Reading a nanobody interface on a Lysobacter NIPSNAP family protein

A tyrosine on one strand of the target, a NIPSNAP family protein from Lysobacter, offers a binder two things at once: an aromatic ring to lean against and a backbone to hydrogen-bond with. The binder here is a 115-residue nanobody that meets this strand and the nearby helices. All structures and binding changes are computed predictions for each variant, not measurements.

Target sequence: MPHSQRLIQIRTYQLVPDARDPFHRAFVDEAVPMLRRWQHEIVAFGPSPHAGDAYFLIRAYDDLDDLNARQDAFYGSPEWRQGPRERVLAMIRHYQDAVLWASPETLDDLRRRNPGDAAPTG

Starting nanobody: QLQLVESGGGLVQAGGSMRLSCAASRNIDFATMGWHRQAPGKQRELVAKILVSVANYADSVKGRFTISRDNTKNTVYLQMNSLKVEDTAVYYCAARLPTRTYSYWGQGTQVTVSS

Predicted starting complex, target first:
């Protein structure tokens, strides 16, 4: 494994009708801050520009073992299960993952261009 | 470790209905959950699978079986209607967690359809 490479998981969602705005609100206000407290590196997230029911989340990890361990701990936690879980799951019709390697420079570019919780304020 | 425990099997007359349950020992929200069955002398075959809300079925059970999940109980169900003698098999619950290459399996529950 090359030094400095990060394993990224690109999760794409197809949402139920009219769920994109409330889904984004739940991510900005609850899910993303919670993931960060659980030490998940959030690279980018937000509404996907190509369709009104499309959304994406990109996270970074050291490797597949790290990804699996951190996600098992987070999604199994009382904080997630007793927090936004029910609301978030109710808005998802389908999701799909792609997992691939990326450089820190690629992650930085994705962050700059897809600022998720920092909607253009001027 | 994810453990899966099936229940609800038994004896039923042809044309009848039965619901199988699969209880998971922990979170299955993003798992691909499935039911497989193995009849005597046959190979194990996929019956139905579900990922979040999208379900797929074997041709032999379409229109008769419905897979569903209750995320609050970490439980997956197989509703079997219009049962045929050919549906007689041991039914197994399976789960594949995200980014895993292997599946977890339950011990199975016997379904016997009598004519």
């Amino acid at each position: 494994m090359p030094h400095s490479q990060r394993l990224i998981q690109i999760r794409t969602y197809q949402l139920v009708p009219d769920a994109r705005d409330p889904f984004h609100r739940a991510f900005v206000d609850e899910a993303v801050p919670m993931l960060r407290r659980w030490q998940h590196e959030i690279v980018a997230f937000g509404p996907s520009p190509h369709a009104g029911d499309a959304y994406f989340l990109i996270r970074a990890y050291d490797d597949l073992d790290d990804l699996n361990a951190r996600q098992d701990a987070f999604y199994g936690s009382p904080e997630w299960r007793q927090g936004p879980r029910e609301r978030v799951l109710a808005m998802i019709r389908h999701y799909q993952d792609a997992v691939l390697w990326a450089s820190p420079e690629t992650l930085d570019d994705l962050r700059r261009r897809n600022p998720g919780d920092a909607a253009p304020t001027g | 470790q994810l453990q899966l425990v099936e229940s609800g099997g038994g004896l039923v007359q042809a044309g009848g209905s039965m619901r199988l349950s699969c209880a998971a020992s922990r979170n299955i929200d993003f798992a691909t959950m499935g039911w497989h069955r193995q009849a005597p002398g046959k190979q194990r075959e996929l019956v139905a699978k579900i990922l979040v809300s999208v379900a797929n079925y074997a041709d032999s059970v379409k229109g008769r079986f419905t897979i569903s999940r209750d995320n609050t109980k970490n439980t997956v169900y197989l509703q079997m209607n219009s049962l045929k003698v050919e549906d007689t098999a041991v039914y197994y619950c399976a789960a594949r967690l995200p980014t895993r290459t292997y599946s977890y399996w339950g011990q199975g529950t016997q379904v016997t359809v009598s004519s």

Residues are numbered sequentially along each chain, not by an antibody scheme. The target's tyrosine is Y95, met at the start by the binder's F30 in CDR1 and L51 and V52 in CDR2, while CDR3 reaches the target's helical L67, N68 and D72. Each candidate makes one edit to the reference, meaning the best design so far, and is compared with it.

1. Is the V54I candidate predicted to bind more tightly or more loosely than the reference? Neither; it is expected to bind about as well. In CDR2, valine and isoleucine both rest against the target's H94, so the extra carbon seems to add little. The binder's R26 also comes into contact with the target's D72, without evident benefit. The starting design remains the reference.

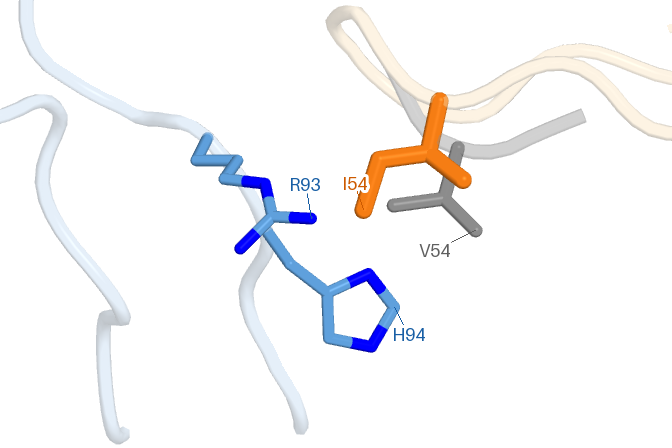
V54I beside the target's R93 and H94, with the old side chain in gray, the new one in orange and target residues in blue. In every panel, a dashed line is a polar contact in that particular model; a bond that most other predictions lack is treated as absent in the text.

2. Would L51F hurt the binder's modelled grip? Yes, it is predicted to weaken binding. L51 in CDR2 lies against the target's Y95, but with phenylalanine there the nanobody cannot be placed with confidence. A larger, rigid ring may not fit where leucine does, even beside an aromatic partner. Leucine stays.

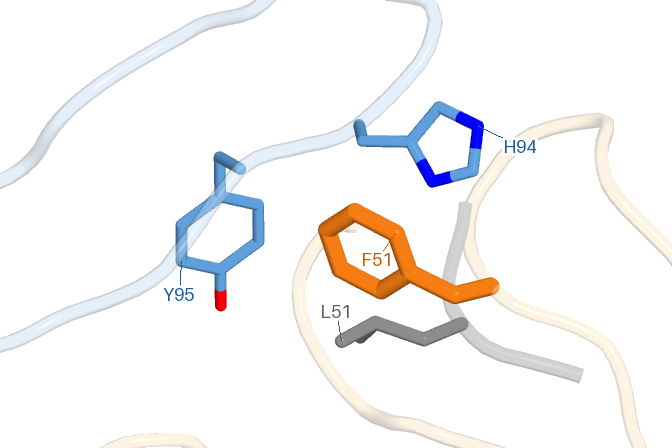
L51F with the target's H94 and Y95.

3. Is the F30G candidate a poorer predicted binder than the reference? Yes, a poorer one. F30 in CDR1 nestles among the target's R11, Y75, L89, I92 and Y95 and makes a backbone hydrogen bond to Y95. With glycine, no reliable binding arrangement emerges. Removing the ring probably empties this largely hydrophobic pocket and loosens the loop, and the edit is dropped.

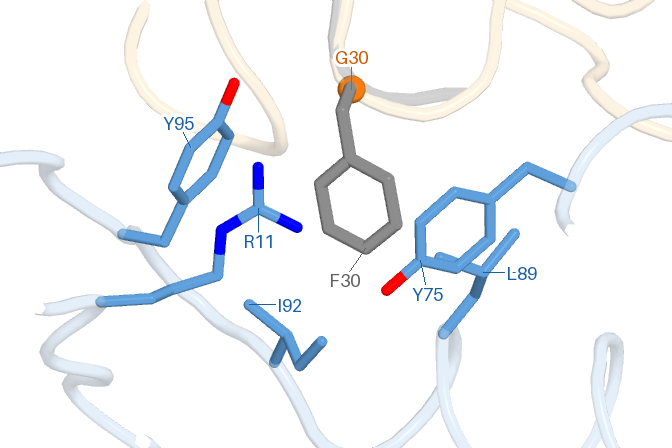
F30G laid onto the earlier design's pose, among the target's R11, Y75, L89, I92 and Y95.

4. Which word suits V54H: beneficial, detrimental or neutral? Detrimental, by prediction. The binder's valine touches the target's H94, whereas the histidine candidate has no dependable placement. Since isoleucine is tolerated here, the position seems to suit a branched aliphatic side chain better than a polar ring. Valine stays.

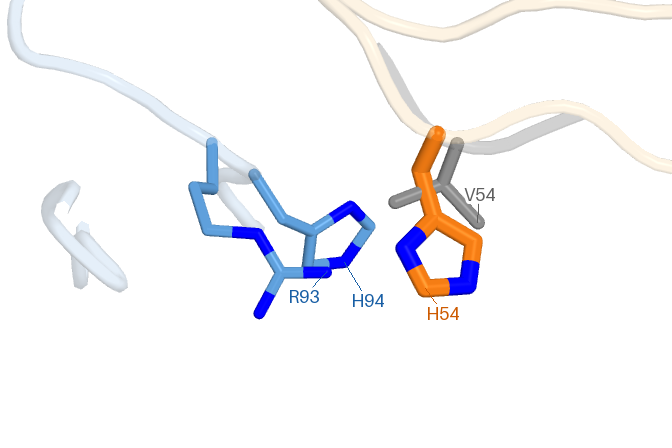
V54H next to the target's R93 and H94.

5. Does F30Q improve predicted binding, or is it a liability? It is a liability. Where the binder's phenylalanine sits among the target's Y75, L89, I92 and Y95, glutamine leaves the whole complex uncertain. Taken with the glycine result, this suggests that simply having a side chain is not enough, and that a polar amide poorly replaces a hydrophobic ring. F30 is kept.

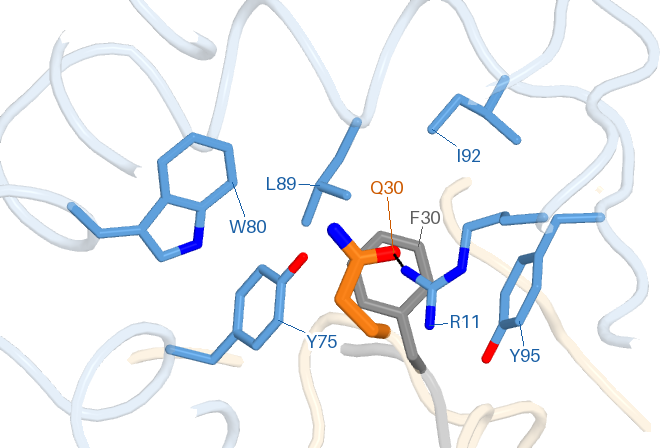
F30Q amid the target's R11, Y75, W80, L89, I92 and Y95.

6. At your best estimate, does D29E strengthen, weaken or preserve modelled binding? It weakens it, by the computed estimate. D29 in CDR1 forms a salt bridge with the target's R85 and lies against both R85 and L89. Glutamate keeps the charge, yet yields no trustworthy bound structure. Reach may matter here, with one extra methylene misplacing the carboxylate. Aspartate stays.

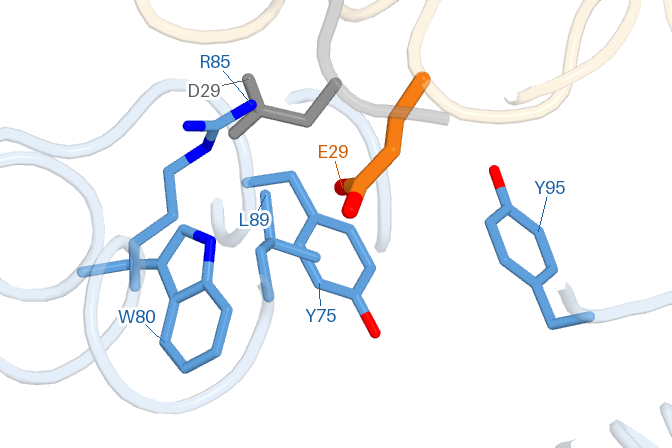
D29E with the target's Y75, W80, R85, L89 and Y95.

7. Would you expect the V52W candidate to bind more tightly or more loosely than the reference? More loosely, the prediction says. V52 in CDR2 tucks against the target's I92 and Y95, and the tryptophan candidate finds no convincing fit. The bulky indole is probably too large for that space, and the reference is unchanged.

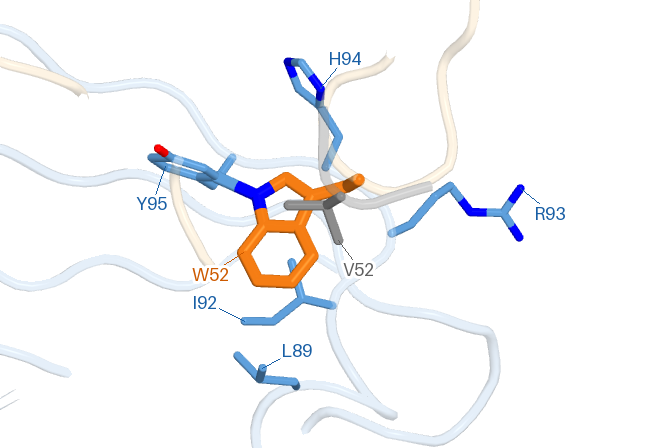
V52W near the target's L89, I92, R93, H94 and Y95.

8. Would V52I hurt the binder's computed hold on the target? No, it is predicted to improve it. Isoleucine keeps valine's contacts with the target's I92 and Y95 and also reaches R93. One added carbon appears to fill spare room along the strand without the bulk of tryptophan. This candidate becomes the reference.

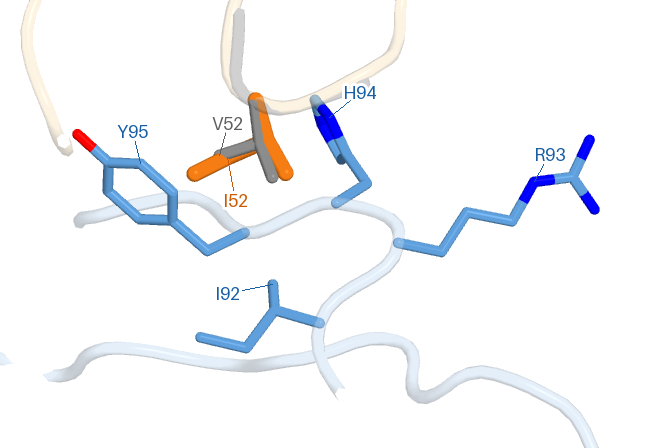
V52I against the target's I92, R93, H94 and Y95.

9. Does F30L make a poorer predicted binder than the new reference? Yes, it does. Leucine retains the contact and backbone hydrogen bond with the target's Y95 but gives up R11, Y75, L89 and I92. In CDR2, the binder's I52 and S53 also lose their links to the target's R93. Hydrophobicity alone seems insufficient: the full ring may both span the pocket and help seat the neighbouring loop. Phenylalanine stays.

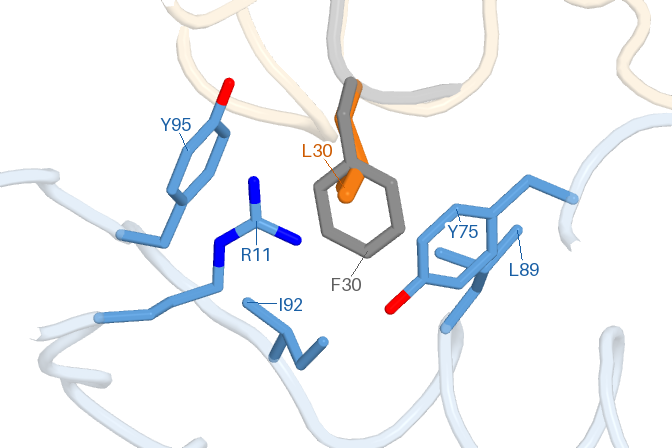
F30L among the target's R11, Y75, L89, I92 and Y95.

10. Is S53G beneficial, detrimental or neutral? It is computed to be detrimental. S53 in CDR2 hydrogen-bonds to the backbone of the target's R93, which glycine only grazes. The binder's F30 loses the target's I92, and its V54 loses the target's H94, suggesting that the loops sit less snugly without that bond. A new salt bridge from the binder's R26 to the target's D72 does not make up the difference, and the edit is set aside.

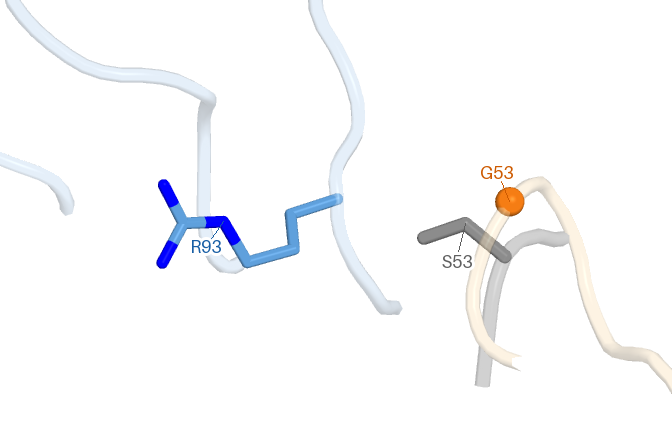
S53G beside the target's R93.

11. Is T99G an improvement to modelled binding, or a liability? A large liability, as predicted. In the reference, T99 in CDR3 rests on the target's L64 and L67 and hydrogen-bonds to N68. The glycine candidate cannot be positioned reliably. Threonine likely suits this helix by offering a methyl group to the leucines and a hydroxyl for polar contact, and glycine has neither. T99 is kept.

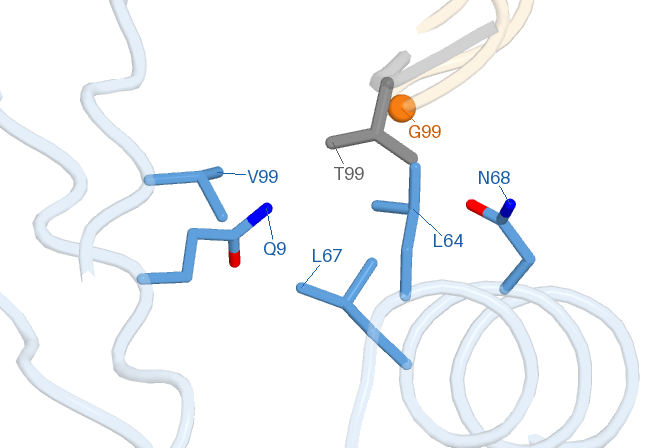
T99G with the target's Q9, L64, L67, N68 and V99.

12. Would you estimate that R100H strengthens, weakens or preserves binding? It weakens it, by this prediction. R100 in CDR3 lies along the target's N68, hydrogen-bonds to it and forms a salt bridge with D72. Histidine still touches N68 but makes neither polar link, probably because it is shorter and mostly uncharged. Arginine stays.

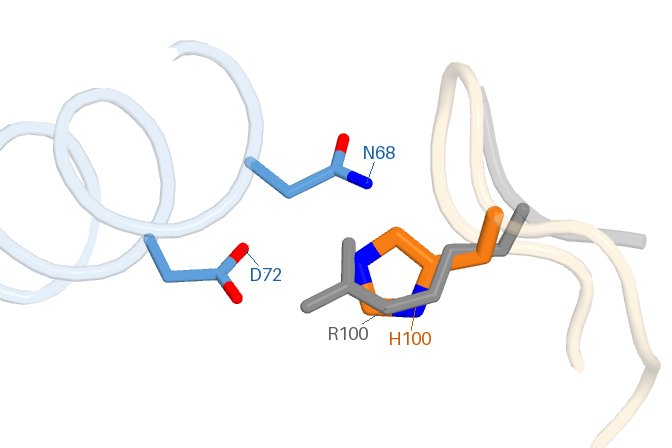
R100H facing the target's N68 and D72.

13. Can you tell whether the N27D candidate is modelled to bind more tightly or more loosely? More tightly than the reference, by prediction. In the reference, N27 in CDR1 touches the target's Y75 and hydrogen-bonds to its backbone, while aspartate only brushes Y75, G76 and R81. The binder's R26 gains a salt bridge with the target's D72, and its F30 loses the target's R11. These contacts do not clearly explain the gain, though a negative charge near R81 may help. N27D joins V52I in the reference.

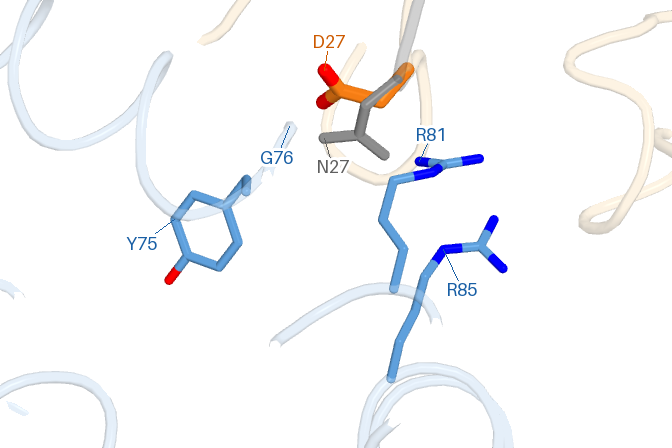
N27D near the target's Y75, G76, R81 and R85.

14. Would R100L hurt the predicted grip? Yes, it is expected to weaken binding greatly. The binder's arginine engages the target's N68 and D72, and with leucine no credible complex appears. Leucine can supply neither the side-chain hydrogen bond nor the salt bridge. Together with histidine, it points to a need for a long, positively charged side chain, and R100 remains.

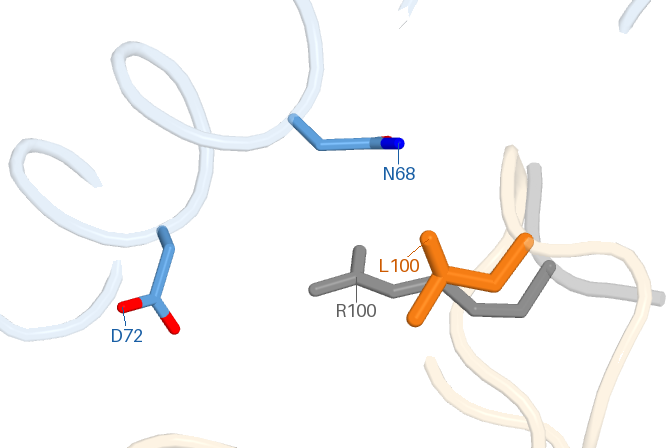
R100L opposite the target's N68 and D72.

15. Is the S53K candidate a poorer predicted binder than the reference? No, it is predicted to be a far better one. The binder's serine offers just a hydrogen bond to the backbone of the target's R93. Lysine bonds with R93 backbone to backbone and lies against the target's V16, I92 and R93. No salt bridge appears, so the benefit probably comes from its long hydrocarbon stem and the backbone pairing more than from its charge. S53K is carried into the reference.

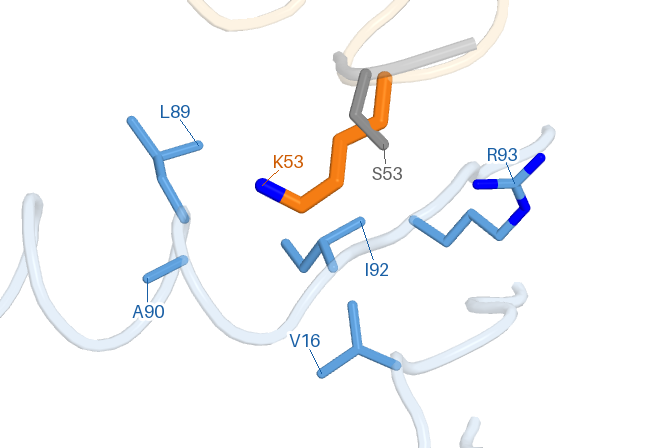
S53K alongside the target's V16, L89, A90, I92 and R93.

16. How would you class D27N: beneficial, detrimental or neutral? Detrimental, as computed. The binder's aspartate only skims the target's Y75, G76 and R81, and asparagine restores the hydrogen bond to the Y75 backbone, yet ranks lower. Aspartate thus comes out ahead with either serine or lysine at binder position 53, which suggests that its charge is worth more here than that bond. D27 stays.

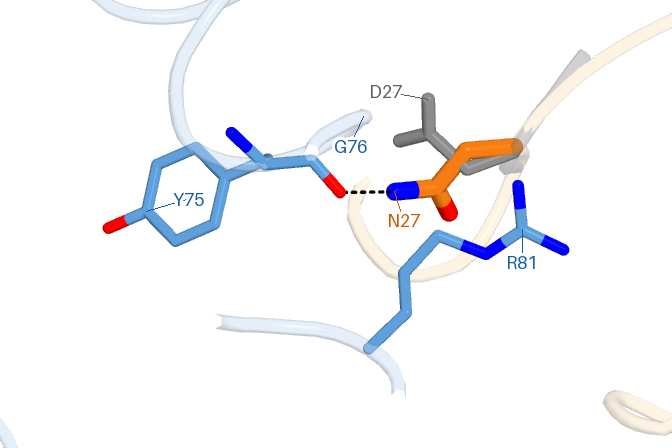
D27N with the target's Y75, G76 and R81.

The best design of the series carries N27D, V52I and S53K. It ranks far above the start in predicted binding, and its interface is modelled with confidence.

Final nanobody: QLQLVESGGGLVQAGGSMRLSCAASRDIDFATMGWHRQAPGKQRELVAKILIKVANYADSVKGRFTISRDNTKNTVYLQMNSLKVEDTAVYYCAARLPTRTYSYWGQGTQVTVSS

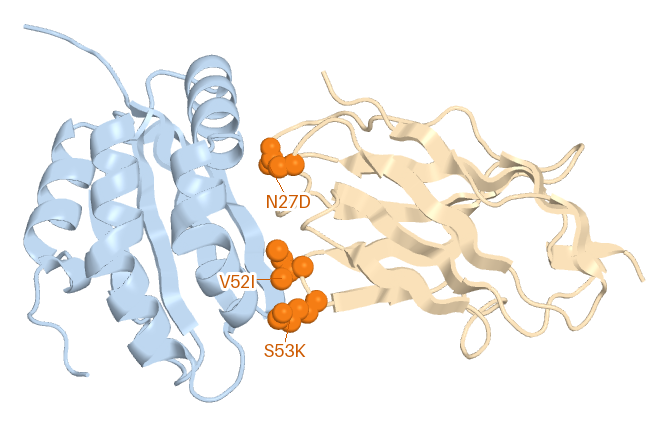
The whole final complex, with the target in pale blue, the binder in pale orange and the side chains changed by N27D, V52I and S53K as orange spheres.

What does this target want from a binder? In CDR1, the predictions favor phenylalanine at position 30, spanning the target's Y75, L89, I92 and Y95. They prefer aspartate at 27, near the target's R81, and at 29, which in the final design forms salt bridges with the target's R81 and R85.

In CDR2, they favor closely fitted hydrocarbon along the target's I92 to Y95: leucine at 51, isoleucine at 52, and valine or isoleucine at 54. Lysine at 53, reaching the target's V16 while pairing with the R93 backbone, gives the largest predicted gain. In CDR3, they favor threonine at 99 against the target's L67 and N68, and arginine at 100 for N68 and D72.

The predictions argue against rings in place of the aliphatic residues at binder positions 51, 52 and 54, a smaller or polar side chain at 30, a longer acid at 29, glycine at 53 and histidine at 100. The steepest predicted losses come from stripping CDR3 of its polar side chains, with glycine at 99 or leucine at 100.